User: The target is the tyrosine recombinase XerC from Streptococcaceae: MAFLDYVANEYEVKLSNRAKSSFYKNKERDLAIIALLLASGVRLSEAVNLDLKDVNLNMMVIEVTRKGGKRDSVNVAAFAKPYLENYLAIRSHRYHAEKTDTAFFLSLYRGVANRMDASSIEKMVGKYSEDFKIRVTPHKLRHTLATRLYDATKSQVLVSHQLGHASTQVTDLYTHIVNDEQKNALDKL
The starting minibinder is: SREYTAALRRILFEAMVVALDLVEDIEDEEEAERLIEELRRAYRESRNLADTAQRHIRILLKFAKDYPDLYEEAERIWEELQRVIRAAQ

Predicted complex (target, then binder):
């Protein structure tokens, strides 16, 4: 959340006029990407593959394609809604989208809309975090959701499910570690 | 202390998230299974929760060498673990 607020309200303060112009071209999109990653915890690859039809802002649910091609519904935290709406309001005009441009997140290359790629998002997040408290990556944004959801629920399983993890072997191991510590504490009563 | 144990549990939770992402990202299934087995063995051989965390994060660093973002997260978790251990001494 602090990083999202920094990009929204503080990043522009020290920019040159040329850098401000570049920032304003993509501000709404970049905030929407950061907000989505923080609000859903989806992988960067899953975010770039989103199409318009996959995003339901009334229900705050997105459809993503997981590893292996499987489709999954993912809840998105409500705080992201205004950022996603602000982007959608300017998407077609700003990025020259035509009816055939189905990607949710677009880039503009030589006047033509394209699906934004993962490396561009990595560079964008890295750029915004250069003067921020810590270096930020898309994976760190996903991890931030994970820790906040864990802090709220204390459920490793709920967080693993939200992030779309399929491995039960790893989840079972860490659940066992926690259960053993709990049993040891009870035995000291 | 209860604060120390809670901090270690949070570190192990963060390690679990890295492990889950890493198991999914590793394309060679035999290598992914080896990661899981190393994590299991490390827990079985551990003396306490802090030892488990140290062993698990070292294993994650080893397997994440080709996955820079996950490697960076494992390094951050390692440094946080060292701060937690030092504060308890």
């Amino acid at each position: 959340m602090a990083f999202l607020d920094y990009v929204a309200n503080e990043y522009e303060v020290k920019l040159s006029n040329r850098a401000k112009s570049s920032f304003y071209k993509n501000k709404e999109r970049d905030l929407a990407i950061i907000a989505l990653l923080l609000a859903s915890g989806v992988r960067l690859s899953e975010a770039v593959n989103l199409d318009l039809k996959d995003v339901n802002l009334n229900m705050m649910v997105i459809e993503v394609t997981r590893k292996g091609g499987k489709r999954d519904s993912v809840n998105v935290a409500a705080f992201a809604k205004p950022y996603l709406e602000n982007y959608l309001a300017i998407r077609s005009h700003r990025y020259h989208a035509e009816k055939t441009d189905t990607a949710f997140f677009l880039s503009l290359y030589r006047g033509v809309a394209n699906r934004m790629d993962a490396s561009s998002i990595e560079k964008m997040v890295g750029k915004y975090s250069e003067d921020f408290k810590i270096r930020v990556t898309p994976h760190k944004l996903r991890h931030t959701l994970a820790t906040r959801l864990y802090d709220a629920t204390k459920s490793q399983v709920l967080v693993s499910h939200q992030l779309g993890h399929a491995s039960t072997q790893v989840t079972d191991l860490y659940t066992h570690i926690v259960n053993d510590e709990q049993k040891n504490a009870l035995d000291k009563l | 202390s209860r604060e120390y144990t809670a901090a270690l549990r949070r570190i192990l939770f963060e390690a679990m998230v890295v492990a889950l992402d890493l198991v999914e990202d590793i394309e060679d299934e035999e290598e992914a299974e080896r990661l899981i087995e190393e994590l299991r063995r490390a827990y079985r051989e551990s003396r306490n929760l802090a030892d488990t965390a140290q062993r698990h994060i070292r294993i994650l660093l080893k397997f994440a060498k080709d996955y820079p973002d996950l490697y960076e997260e494992a390094e951050r978790i390692w440094e946080e673990l060292q701060r937690v251990i030092r504060a308890a001494q």
How does it sit?

Advisor: All structures and outcomes here are computed, so read each binding effect as a prediction rather than a measurement. The binder's first helix supplies much of the interface. Its Phe13, Met16 and Leu20 make nonpolar contacts, while its Asp21, Glu24 and Asp25 form salt bridges with target Arg43. Helices 2 and 3 meet the target between Gln169 and Glu181, and helix 4 lies by target His139.

User: What does F13M do?

Advisor: It is predicted to boost binding. Binder Phe13 rests against target Ala146, Thr147, Tyr150 and Val159; methionine keeps Tyr150 and reaches Gln156. Binder Arg10 and Val17 also gain contacts, suggesting that a flexible side chain lets helix 1 settle better. This mutant becomes the template, the design that further substitutions build on.

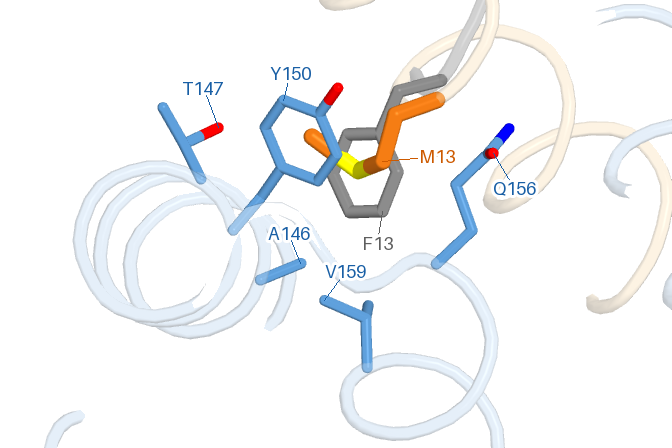
F13M near target Tyr150, Gln156 and Val159, with the old side chain gray, the new one orange and target residues blue. Throughout, dashed lines are the polar contacts of just the one model drawn; the description keeps to bonds found in a majority of the models.

User: And E14D with E73P?

Advisor: The modelled interaction gets much weaker. Binder Asp14 gains a hydrogen bond to target Thr147, while position 73 shifts from target His143 to His139. Proline probably disturbs helix 4, though the two effects cannot be separated.

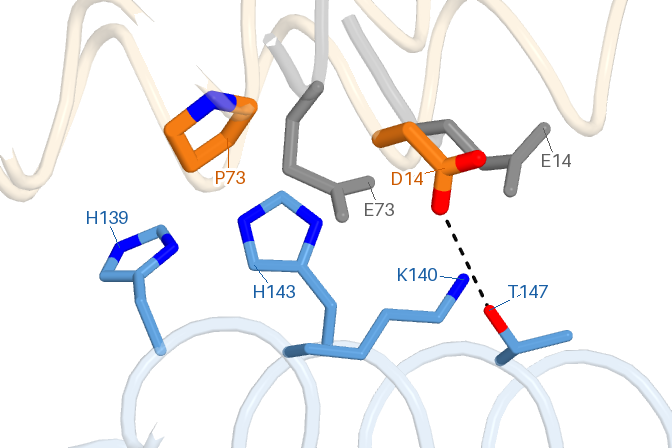
E14D and E73P beside target His139, His143 and Thr147.

User: What about M13F with R40Q?

Advisor: Together they are predicted to diminish binding. Restoring phenylalanine removes the contacts that binder Arg10 and Val17 had gained. In helix 2, Gln40 still touches target Leu173 but lacks arginine's hydrogen bond to Gln169. Reversing F13M could be enough to explain the loss.

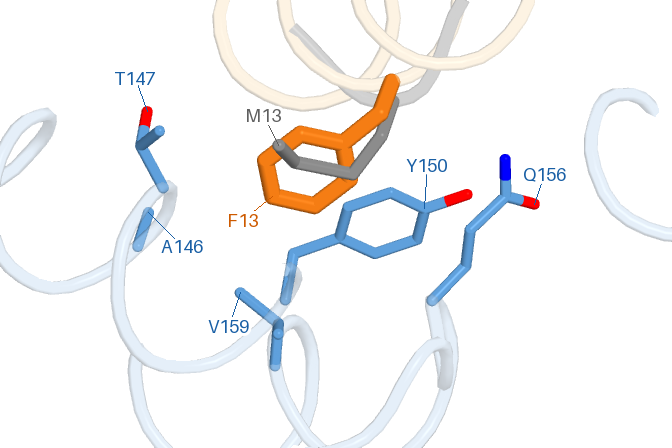
M13F among target Ala146, Tyr150, Gln156 and Val159.

User: How does A42G fare?

Advisor: Predicted binding stays about level. Neither residue at this helix 2 position makes lasting contact with the target, and the template keeps alanine.

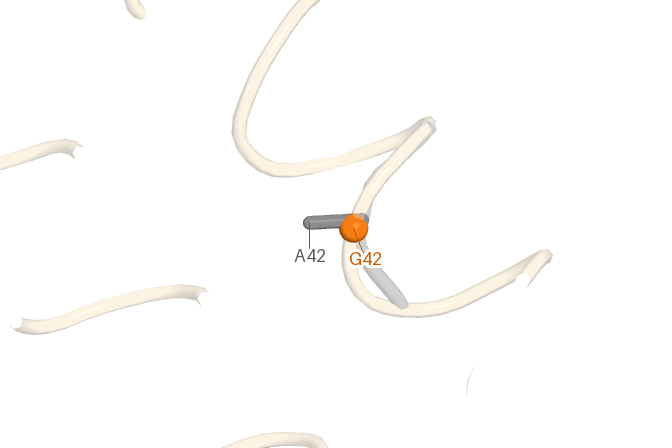
A42G, with no target residue close enough to draw.

User: And R40N?

Advisor: The modelled interaction is essentially unchanged. Binder Asn40 stays against target Leu173 and gives up the hydrogen bond to Gln169, so that bond seems dispensable. The template retains Arg40.

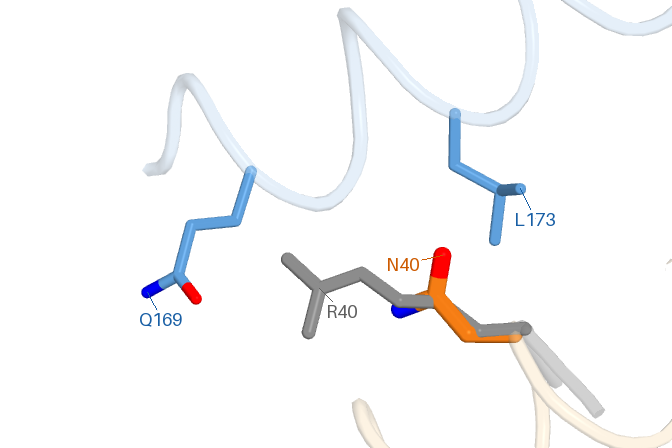
R40N next to target Gln169 and Leu173.

User: What happens with Y43M and L70M?

Advisor: This pair is predicted to diminish binding sharply. In helix 2, Tyr43 lies against target Leu173, His176 and Ile177 and hydrogen bonds to Asp180; methionine loses both His176 and Asp180. Binder position 70 touches target His139 either way. That points toward the missing tyrosine, without isolating it.

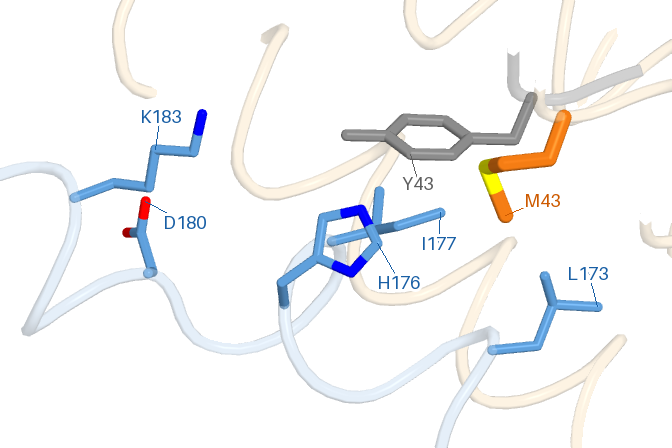
Y43M facing target Leu173, His176, Ile177 and Asp180.

User: What about E14M?

Advisor: The modelled interaction gets stronger, and Met14 joins the template. Both side chains only graze target Thr147 from helix 1, so their direct contacts offer little explanation. Binder Glu73 gains contact with target Lys140, which may contribute.

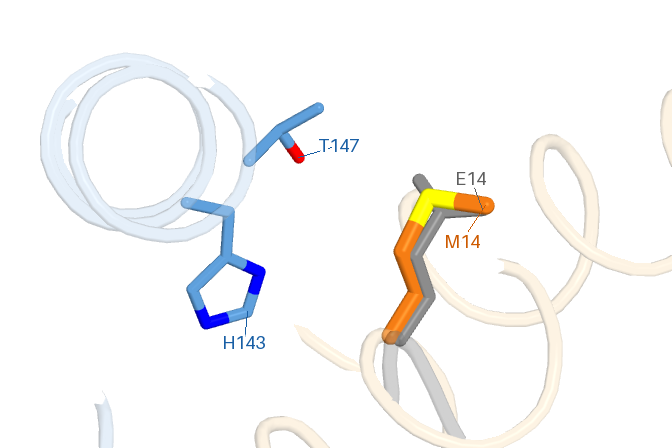
E14M near target His143 and Thr147.

User: And A19P?

Advisor: It is predicted to diminish binding greatly. Binder Ala19 only brushes target Val170, and proline has no persistent partner. Contacts shift along helix 1, with Leu12 leaving target Tyr174 and Leu20 leaving target Ser167. Proline lacks the backbone hydrogen that helical bonding needs, so it plausibly distorts this helix.

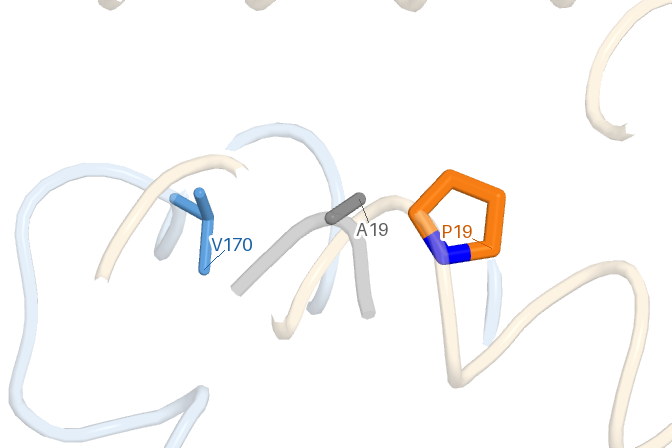
A19P beside target Val170.

User: How do E24R and Y43W behave together?

Advisor: They make the modelled interaction weaker. Binder Arg24 puts a positive charge beside target Arg43, where glutamate forms a salt bridge. Binder Trp43 keeps tyrosine's neighbours but loses the hydrogen bond to target Asp180. Either change could be responsible.

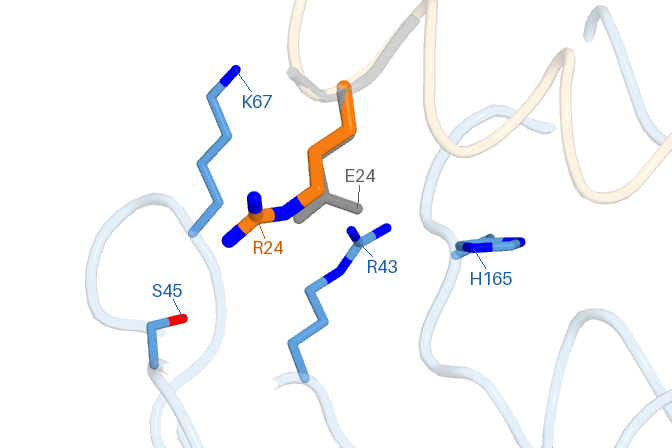
E24R near target Arg43 and Lys67.

User: What does T5I do?

Advisor: It leaves predicted binding much the same. Neither side chain, early in helix 1, holds a steady contact with the target in this template, and Thr5 stays.

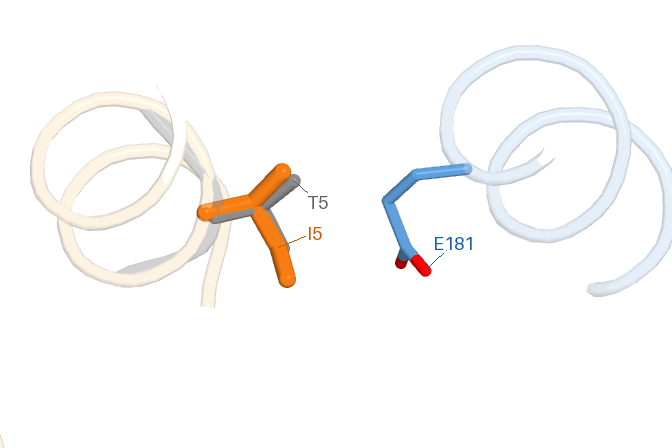
T5I with target Glu181.

User: And D21T with E24Q?

Advisor: Here the modelled interaction gets far weaker. Binder Asp21 forms salt bridges with target Arg43 and Arg142 and hydrogen bonds with His143 and His165; threonine hardly engages that site. Binder Gln24 hydrogen bonds to target Arg43, but the salt bridge and the backbone bond to Lys67 disappear. Removing two negative charges from this basic patch is the likely cost.

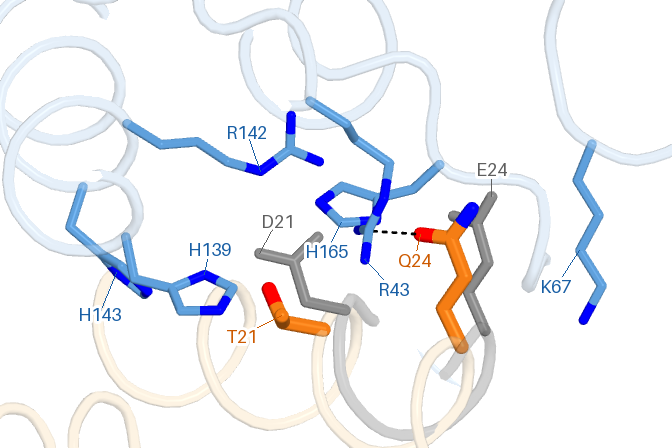
D21T and E24Q among target Arg43, Lys67, Arg142 and His165.

User: What about R10I with D69M?

Advisor: The combination is predicted to diminish binding substantially. Binder Ile10 loses arginine's salt bridge to target Asp151 and its contact with Tyr150. In helix 4, Met69 removes a like charge near target Glu122 but also loses target Thr137. Binder Asp21 drops its bond to target His143 too. These losses apparently outweigh any relief from repulsion.

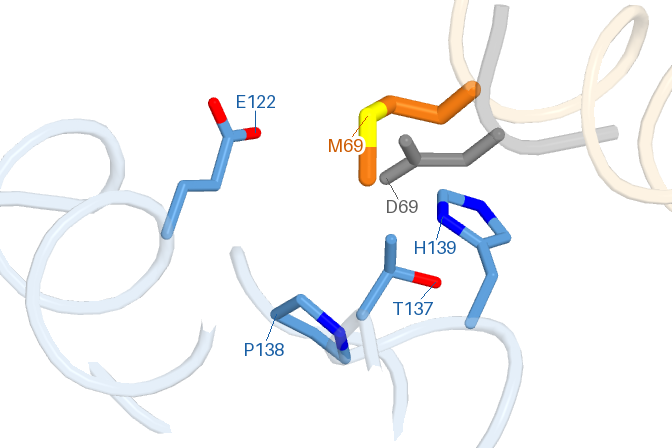
D69M near target Glu122, Thr137 and His139.

User: How about M16N with T52H?

Advisor: The modelled interaction gets weaker. Binder Met16 nestles against target Gln156 and Tyr174. Asparagine hydrogen bonds to Gln156 and touches target Ile177 but leaves Tyr174, as does binder Leu12. Position 52, in helix 3, only skims the target either way. Reduced nonpolar cover for Tyr174 is a plausible cause.

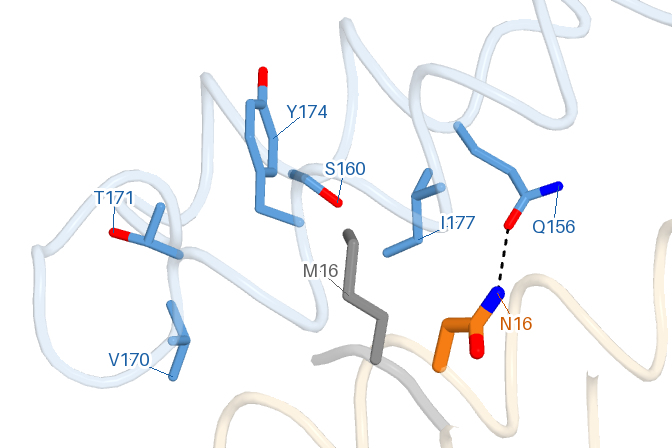
M16N beside target Gln156, Tyr174 and Ile177.

User: And D25K?

Advisor: This substitution is predicted to diminish binding. Binder Asp25 pairs with target Arg43, whereas lysine finds no stable partner. Binder Asp21 also loses its salt bridge to Arg43, suggesting that the charge reversal unsettles the wider acidic cluster.

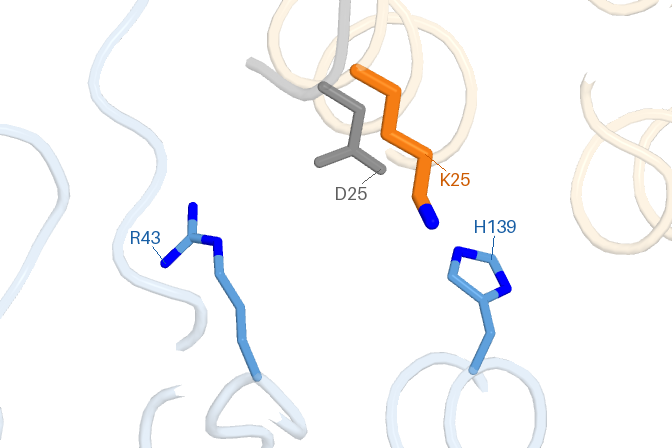
D25K near target Arg43 and His139.

User: What do R9L and I57L do?

Advisor: They are predicted to boost binding, and both enter the template. In helix 1, Arg9 makes only glancing contacts, while leucine settles against target Val178 and Glu181. Position 57, in helix 3, has no lasting target contact before or after. Leu9's closer fit is the more visible explanation, but Leu57 might help within the binder's fold.

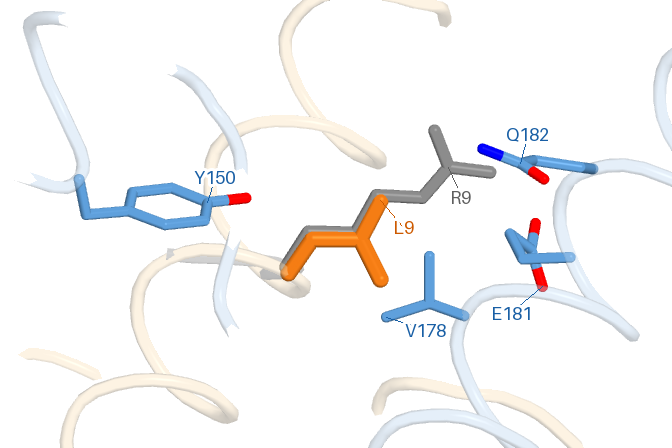
R9L among target Tyr150, Val178, Glu181 and Gln182.

User: Which design comes out best overall?

Advisor: The mutant carrying R9L, F13M, E14M and I57L. Its modelled interaction is much stronger than the starting design's, and its interface is predicted with confidence.
Its sequence is: SREYTAALLRILMMAMVVALDLVEDIEDEEEAERLIEELRRAYRESRNLADTAQRHLRILLKFAKDYPDLYEEAERIWEELQRVIRAAQ

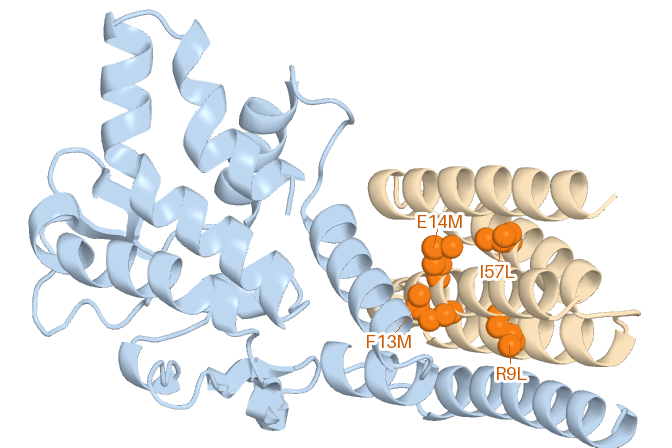
The final complex, with the target pale blue, the binder pale orange and the side chains from R9L, F13M, E14M and I57L as orange spheres.

User: So what does this target want from a binder?

Advisor: The predictions favor an intact first helix with acidic residues at 21, 24 and 25, facing the basic patch around target Arg43 and Arg142. Earlier in that helix, they favor methionine at 13 and 14. Paired substitutions give less certain support to nonpolar Leu9 and Met16 on the binder, to its positive Arg10 opposite target Asp151, and to its Tyr43, which offers a ring for packing and a hydroxyl for target Asp180.

Binder positions 5, 40 and 42 tolerate the substitutions tried. The predictions argue against prolines in the contacting helices, neutral or positive replacements in the acidic cluster, and a short polar side chain at binder position 16, beside target Tyr174.